A cysteine on a loop of the target, flanked by an isoleucine and a proline, sat amid the surface that this nanobody was modelled to cover. The target was a DUF3846 domain-containing protein from Eubacteriales, possibly a single domain of it. All structures and binding effects described here came from computation, and none was measured at the bench.

Target sequence: MRVLIIEPRKCPHVAEIDGSLKSMQEIVGGHIEAICPFADKVAIVCDEESKLKSDTEWNRLIPECNDVIKGTFFICGVDGAEFTDLSPELAEKYRNYFRYPPIRIDENGSIHVID

Starting nanobody sequence: QVQLVESGGGPVEAGGSLRLSCAASGRTDSIRAMAWFRQAPGKEREFLSVLMWHNGWTSIADSVKGRFTMSRDPAKITVYLQMNGLKPEDTAVYYCAAGLRGRGYYGFGAESFYDWGQGTQVTVSS

Modelled complex:
């Protein structure tokens, strides 16, 4: 399954994963949750419990749903009930969308976009 | 921890329409997604549609695309399934399901939903 992986402080990259629950959990570092903040038929797959973990780094803002994601997440396609390949066109779109600003949290707990 | 009550089922003539409702109660603040499934006698449960609660985003099964539409009323914490152009093959028990935040899942299949309604019967006559 072709996905776009977004790690803290890194540019997004395309990867092939086997699509198993175990594989997805290993990528996000916990129990998976899907959110669908965009009009495209895509899902963001992330660790639902990441905000409870003190050692997990803040990653990206998702303004479309007023959320901030901690830790690694990935984007895949959705067809009916299933996660599917992310199309090359959508992979490029979201590579550009998430390309630059990692967020940072300053010493006062304020969230900043680094772009 | 969420109770779901379906309504709106019943007999209908082929080519007709029905609107199913599913009202949620209980710990509804934890609802992340709601879905419609159906099960015909002797068949496995079939996914029809899912709605993400925060923004109303939907995905729908190819088998019913163009005929069925899922929607919500956030004030009533209720989802709907509008079913048009009904066929005898649509005869089934229709189930509403809720997916809660903090539960592990990796898609929108039945295994990702932990709270289910009792179902409502839809019978399409020819």
């Amino acid at each position: 399954m072709r996905v776009l992986i977004i790690e803290p402080r890194k540019c997004p990259h395309v990867a092939e994963i086997d699509g198993s629950l175990k594989s997805m959990q290993e990528i996000v570092g916990g129990h998976i949750e899907a959110i669908c903040p965009f009009a495209d038929k895509v899902a963001i797959v992330c660790d639902e419990e990441s905000k409870l973990k003190s050692d997990t780094e803040w990653n990206r803002l998702i303004p479309e749903c007023n959320d901030v994601i901690k830790g690694t997440f990935f984007i895949c396609g959705v067809d009916g009930a299933e996660f599917t390949d992310l199309s090359p066109e959508l992979a490029e779109k979201y590579r550009n969308y998430f390309r630059y600003p990692p967020i940072r949290i300053d010493e006062n707990g304020s969230i900043h976009v680094i772009d | 921890q969420v109770q779901l009550v379906e309504s709106g089922g019943g007999p209908v003539e082929a080519g007709g329409s029905l609107r199913l409702s599913c009202a949620a109660s209980g710990r509804t603040d934890s609802i992340r997604a709601m879905a419609w499934f159906r099960q015909a006698p002797g068949k496995e449960r079939e996914f029809l549609s899912v709605l993400m609660w925060h923004n109303g985003w939907t995905s729908i099964a190819d088998s019913v695309k163009g005929r069925f539409t899922m929607s919500r009323d956030p004030a009533k914490i209720t989802v709907y399934l509008q079913m048009n152009g009904l066929k005898p093959e649509d005869t089934a028990v229709y189930y509403c399901a809720a997916g809660l935040r903090g539960r592990g899942y990796y898609g929108f299949g039945a295994e990702s939903f932990y709270d289910w309604g009792q179902g409502t019967q839809v019978t399409v006559s020819s």

Residues are numbered sequentially along each chain, without an antibody numbering scheme. In the starting model, the nanobody's CDR2 lay against that cysteine, Cys36, and the nearby Asp40 and Lys41. CDR3 covered the target's Leu21, Met24, Ile32, Val78 and Ala81, while Arg32 of CDR1 formed a salt bridge with the target's Glu33. Each step was judged against the incumbent, the best design up to that point.

The first step put isoleucine in place of Tyr106 in CDR3, and the design ranked far lower. The tyrosine had rested on the target's Leu21, Met24 and Ile32, whereas isoleucine no longer reached Ile32. Hydrophobic character alone seemed insufficient on a patch that the broad aromatic ring could span.

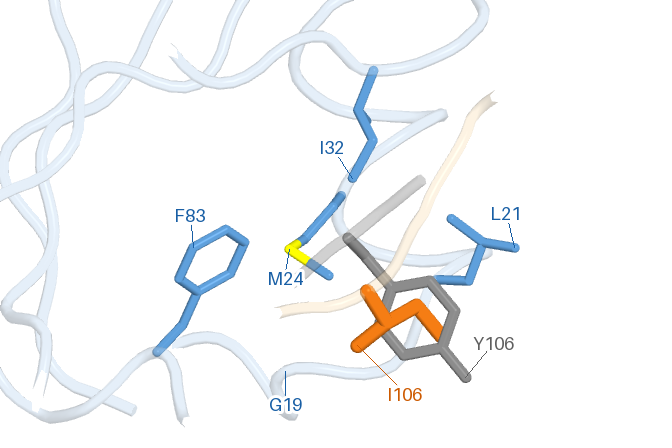
Isoleucine (new side chain, orange) in place of Tyr106 (old side chain, gray), with target residues in blue, including Leu21, Met24 and Ile32. The close-ups each come from a single predicted structure, whose polar contacts are dashed; some don't hold up in repeat predictions, and the text doesn't count them.

Arginine in place of Ser59 in CDR2 was expected to hurt badly. The serine had hydrogen-bonded to the backbone of the target's Gly80, and the variant could not be placed reliably on the target. A short hydroxyl side chain can nestle against a main chain where a long, charged one probably cannot.

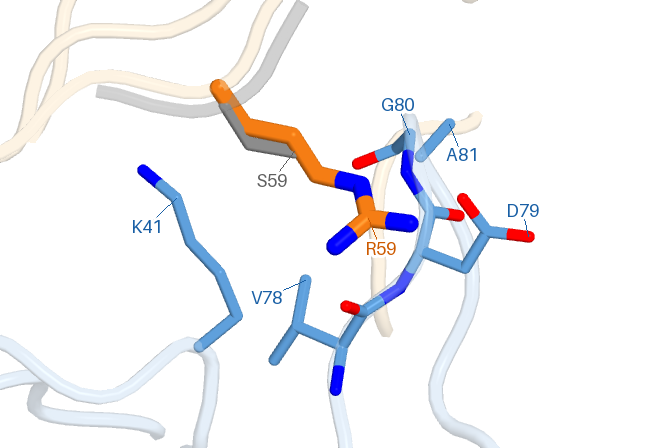
Arginine in place of Ser59, laid onto the earlier design's pose near the target's Asp79, Gly80 and Ala81.

Phenylalanine in place of the same Ser59 also ranked far lower. The complex again became uncertain. Since the ring was uncharged, the likelier common cause was added bulk, loss of the hydroxyl that bonded to Gly80, or both.

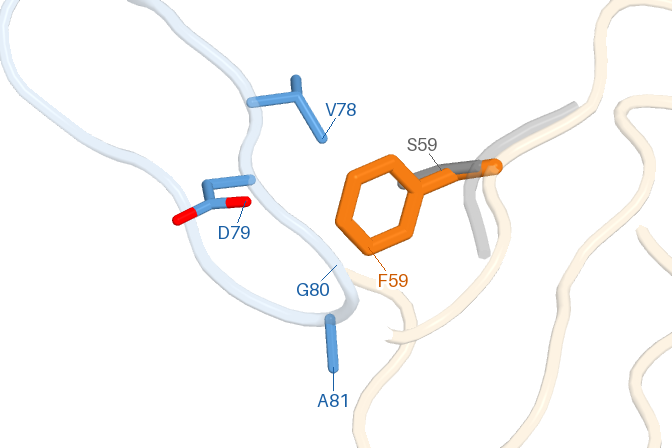
Phenylalanine in place of Ser59, superimposed on the earlier design's pose beside the target's Val78, Gly80 and Ala81.

With alanine in place of Gly109 in CDR3, the ranking hardly moved, and the starting design stayed the incumbent. Either residue only grazed the target's Ala81. Elsewhere, the nanobody's Trp57 lost its hydrogen bond to the Asp40 backbone and Tyr106 slipped off Ile32, at no evident cost.

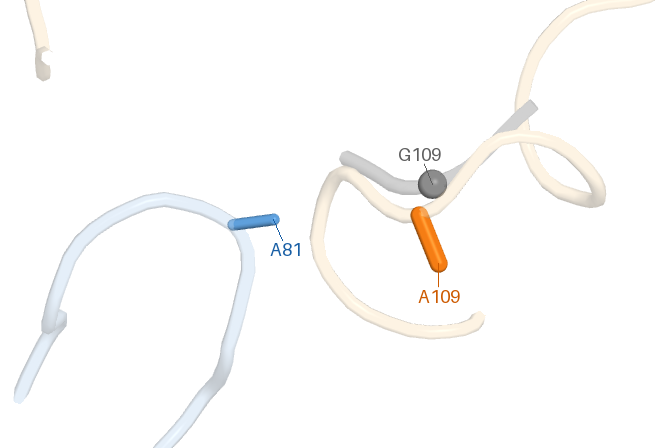
Alanine in place of Gly109, next to the target's Ala81.

Aspartate in place of His54 in CDR2 ranked higher and became the incumbent. The histidine had leaned on the target's Cys65, while the aspartate kept no lasting contact with the target. The contacts did not explain the gain, though they suggested that touching Cys65 was dispensable.

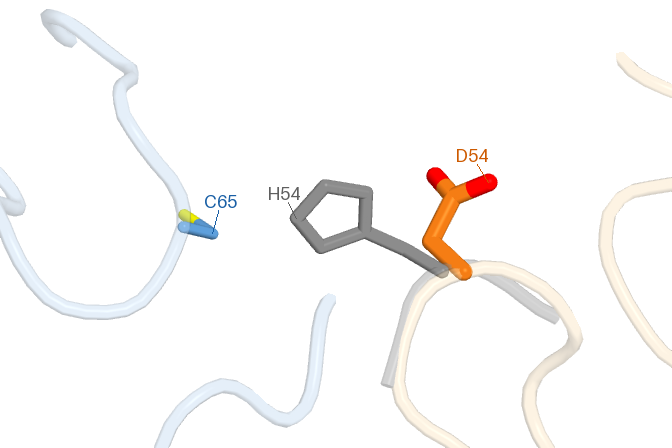
Aspartate in place of His54, shown with the target's Cys65.

Serine in place of Gly107 in CDR3 made little difference and was not kept. Like the glycine, it just brushed the target's Ala81 and Phe83. The nanobody's Phe108 gained contact with Phe83 while its Tyr105 came away from Glu33 and Ala34, shifts that may have offset each other.

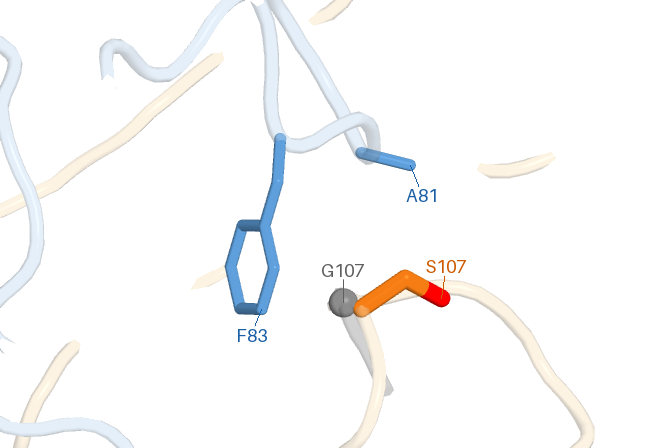
Serine in place of Gly107, near the target's Ala81 and Phe83.

The next step combined aspartate in place of Asn55 with alanine in place of Thr58, both in CDR2, and ranked far lower. Asn55 had hydrogen-bonded to the backbone of the target's Cys36, and the main chain of Thr58 to its Lys41. The variant had no dependable binding geometry. Aspartate lacks the amide donor of asparagine, and alanine may support the local backbone less well than threonine, but the two effects could not be separated.

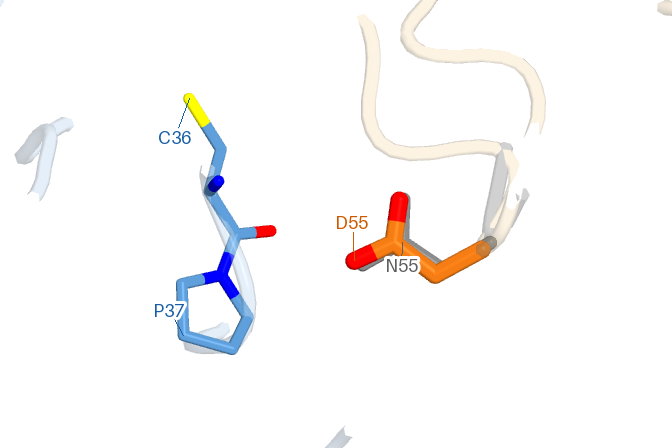
Aspartate in place of Asn55, laid onto the earlier design's pose by the target's Cys36 and Pro37.

Tryptophan in place of Gly109 was expected to hurt greatly. The glycine's light touch on the target's Ala81 gave way to a complex that could not be modelled with assurance. A position that had accepted a methyl group apparently had no room for an indole.

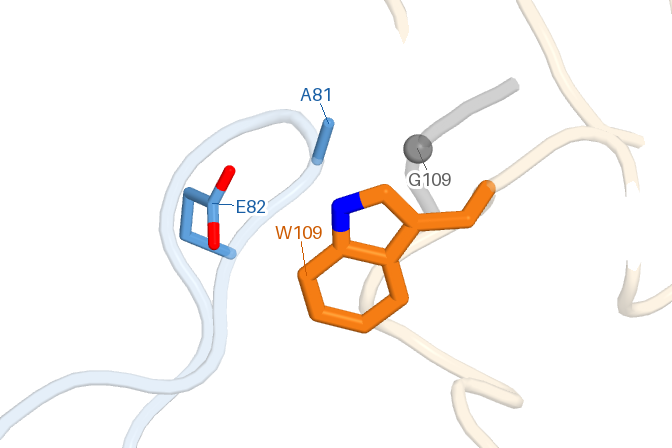
Tryptophan in place of Gly109, with the target's Ala81 and Glu82.

A far lower ranking also followed isoleucine in place of Gly107. Glycine and serine had both fitted beside the target's Ala81 and Phe83, but isoleucine left the docking in doubt. Its larger, branched side chain probably crowded the interface or distorted CDR3.

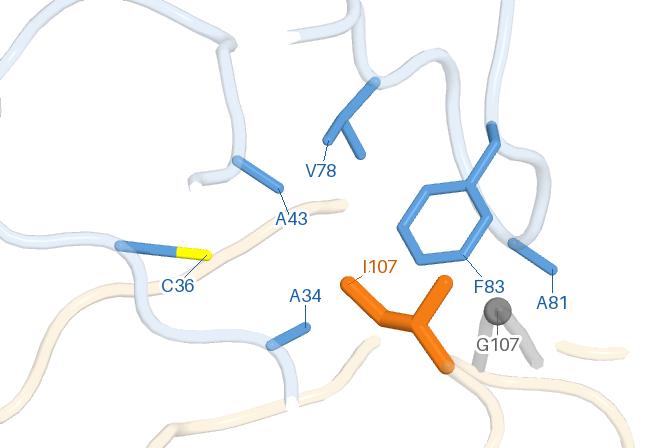
Isoleucine in place of Gly107, among the target's Ala34, Cys36, Val78, Ala81 and Phe83.

Isoleucine in place of Met52 in CDR2 ranked lower. Both side chains lay against the target's Cys36, so no lost contact accounted for the decline. The flexible, unbranched methionine may simply have moulded itself to the cysteine more closely.

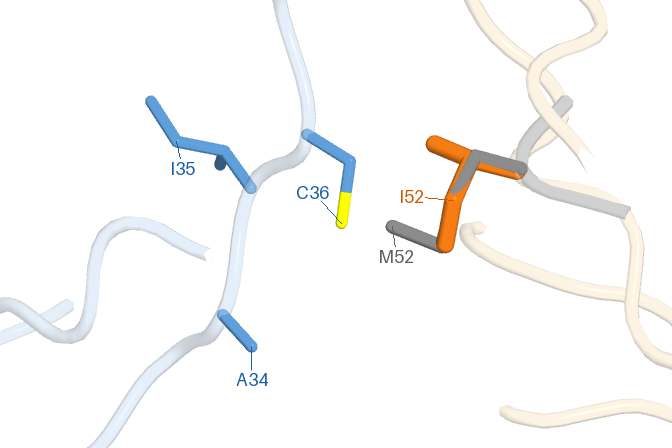
Isoleucine in place of Met52, facing the target's Ala34, Ile35 and Cys36.

With tryptophan in place of Met52, the design ranked far lower. No credible arrangement replaced the one in which methionine had met the target's Cys36. Together, the swaps at this position suggested a close fit that tolerated branching poorly and a large, rigid ring still less.

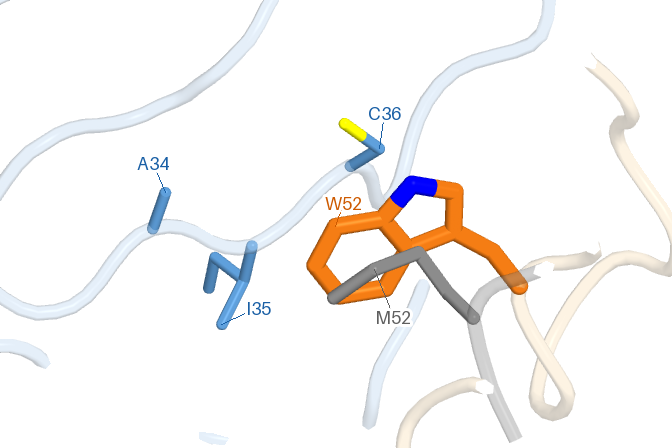
Tryptophan in place of Met52, by the target's Ala34, Ile35 and Cys36.

Isoleucine in place of Trp57 in CDR2 was expected to hurt severely. In the incumbent, the tryptophan packed against the target's Cys36, Lys41 and Val78 and hydrogen-bonded to the backbone at Phe38 and Asp40. Isoleucine offered neither the flat surface nor a side-chain donor, which may be why the variant found no convincing position.

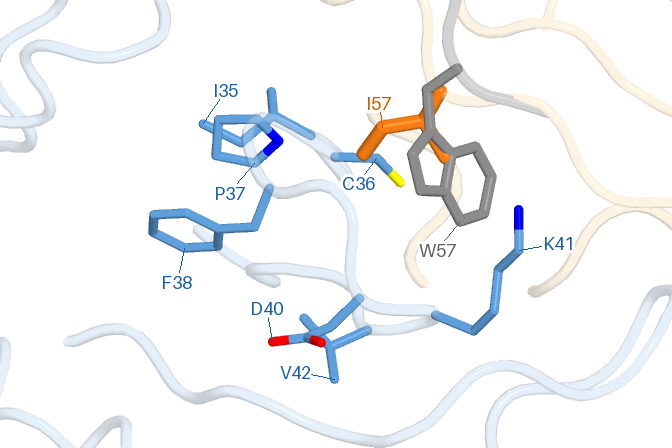
Isoleucine in place of Trp57, overlaid on the earlier design's pose with the target's Cys36, Phe38, Asp40 and Lys41.

Valine in place of Phe108 in CDR3 ranked far lower as well. The phenylalanine had covered the target's Val78 and Ala81, and its main chain had hydrogen-bonded to that of Ala81. With valine, the modelled binding mode was unreliable. The shorter side chain presumably left this hydrophobic surface unfilled and the loop poorly anchored.

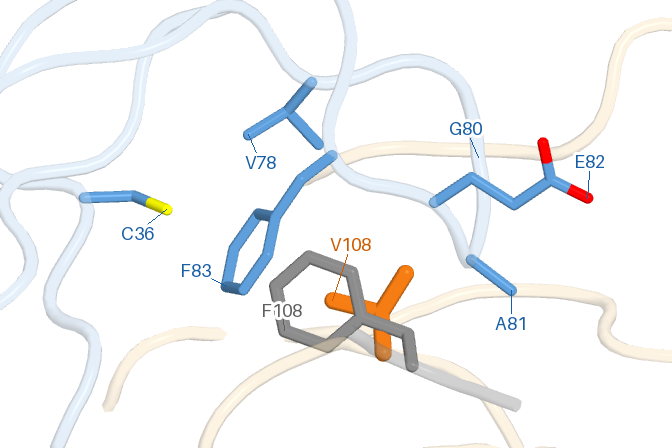
Valine in place of Phe108, near the target's Val78, Ala81 and Phe83.

Aspartate in place of Gly104 in CDR3 was expected to help, and this design took over as the incumbent. The glycine had scarcely met the target's Ile32 and Glu48. The aspartate packed against Leu21, His31 and Ile32 and hydrogen-bonded to Gln25, His31 and the Ile32 backbone, while the nanobody's Phe108 gained contact with Phe83. The carboxylate appeared to occupy an underused spot with polar partners already in reach.

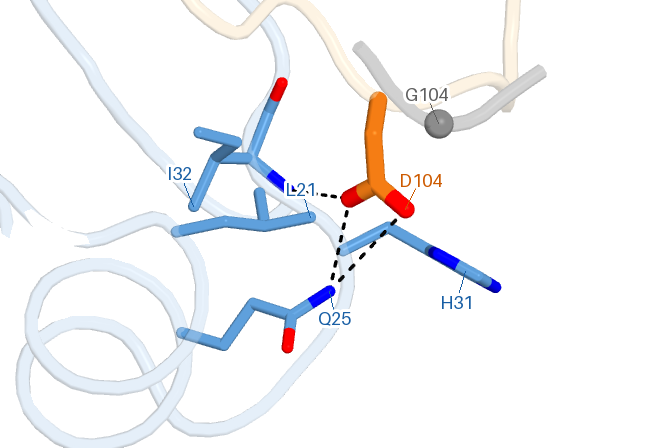
Aspartate in place of Gly104, with the target's Leu21, Gln25, His31 and Ile32.

Leucine in place of Trp57, together with tyrosine in place of Ser59, ranked far lower. The pair removed the indole that lay on the target's Cys36, Lys41 and Val78 and the small side chain that bonded to Gly80, and no trustworthy complex emerged. Similar single swaps had each been costly, so either could have sufficed.

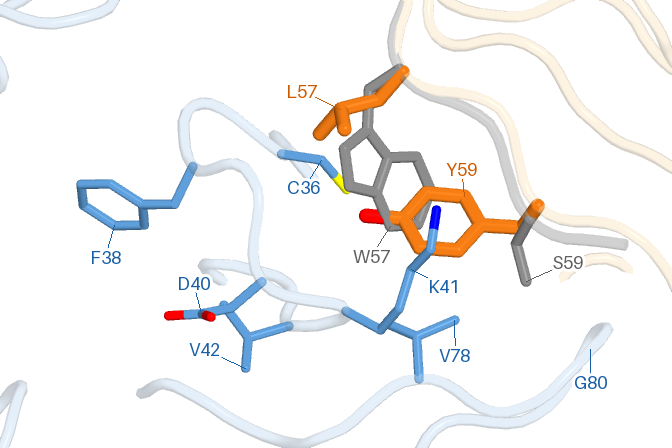
Leucine in place of Trp57 and tyrosine in place of Ser59, laid onto the earlier design's pose near the target's Cys36, Lys41, Val78 and Gly80.

Asparagine in place of Asp104 ranked lower. The amide still touched the target's Leu21 and His31 and bonded to Gln25 and the Ile32 backbone, but it lost the hydrogen bond to His31 and the packing on Ile32. Because the two residues are nearly the same size, the result pointed to a preference for the charged carboxylate.

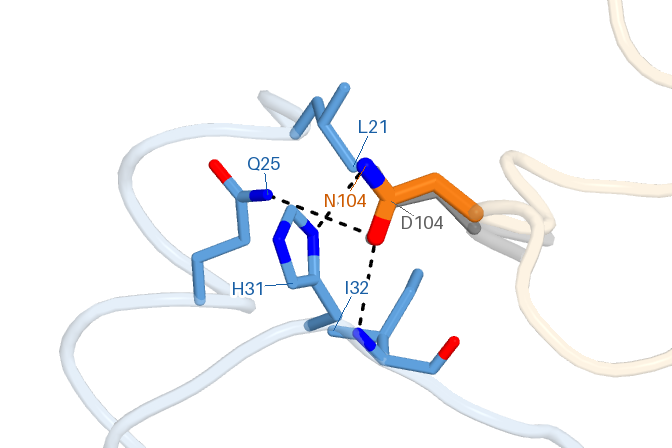
Asparagine in place of Asp104, with the target's Leu21, Gln25, His31 and Ile32.

Valine in place of Gly109 was expected to hurt heavily. Contact with the target's Ala81 stayed marginal. The nanobody's Arg32 gained a hydrogen bond to the Ala34 backbone, and its Phe108 lost contact with Phe83. These modest shifts hardly explained so large a drop, but the alanine, valine and tryptophan swaps together implied a limit of about one methyl group here.

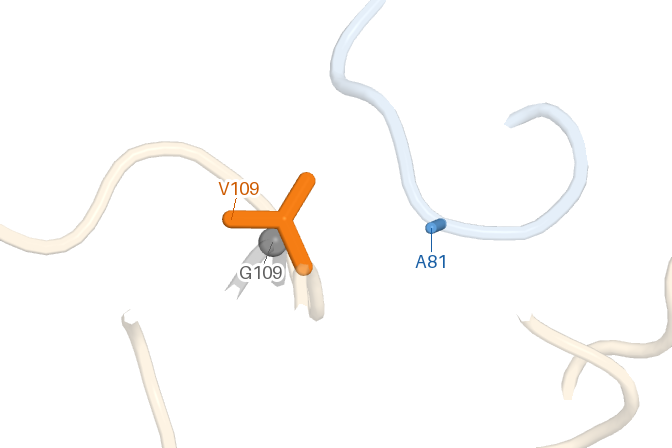
Valine in place of Gly109, beside the target's Ala81.

Glutamate in place of Asp104, with methionine in place of the neighbouring Tyr105, ranked higher and became the incumbent. Glutamate kept the packing on the target's Leu21, His31 and Ile32 and the bonds to Gln25 and the Ile32 backbone, though not the bond to His31. Methionine, like the tyrosine, lay on Ala34 and paired its main chain with that of Ile32. No new contact explained the gain, and neither swap could be credited alone. The His31 bond was evidently not essential, which left charge or the Ile32 packing as likelier reasons for the weaker showing of asparagine.

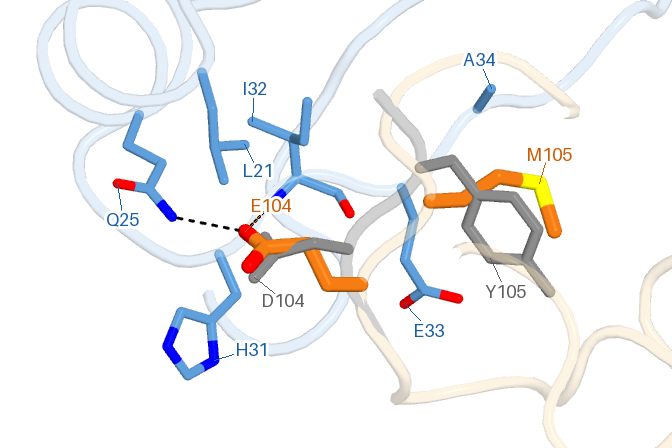
Glutamate in place of Asp104 and methionine in place of Tyr105, with the target's Leu21, Gln25, His31, Ile32 and Ala34.

That design was the best overall. It carried aspartate in place of His54, glutamate in place of Gly104 and methionine in place of Tyr105, ranked far higher than the start, and had a confidently predicted interface.

Final nanobody sequence: QVQLVESGGGPVEAGGSLRLSCAASGRTDSIRAMAWFRQAPGKEREFLSVLMWDNGWTSIADSVKGRFTMSRDPAKITVYLQMNGLKPEDTAVYYCAAGLRGREMYGFGAESFYDWGQGTQVTVSS

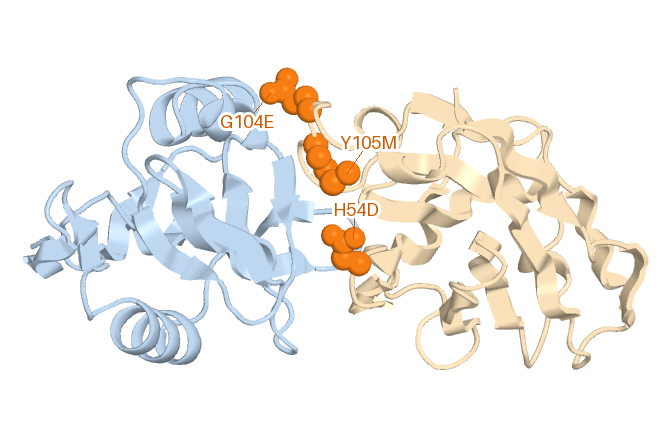
The whole final complex, with the target in pale blue, the nanobody in pale orange and the side chains that differ from the start as orange spheres.

Against this target, the predictions favored a binder built on aromatic anchors: Trp57 against the target's Cys36, Lys41 and Val78, Tyr106 across Leu21, Met24 and Ile32, and Phe108 over Val78, Ala81 and Phe83. Around these they favored a flexible methionine at binder position 52, a small hydrogen-bonding serine at 59, and the Asn55 and Thr58 pair left intact. An acidic side chain suited position 104, facing the target's Gln25, His31 and Ile32, and did best as glutamate alongside Met105. Aspartate was preferred to histidine at 54, for reasons that remained unclear. The changes predicted to weaken binding, and so to be avoided, were smaller aliphatic residues in place of the anchors, branching or a large ring at 52, an amide in place of the acid at 104, and bulk at 59, 107 or 109.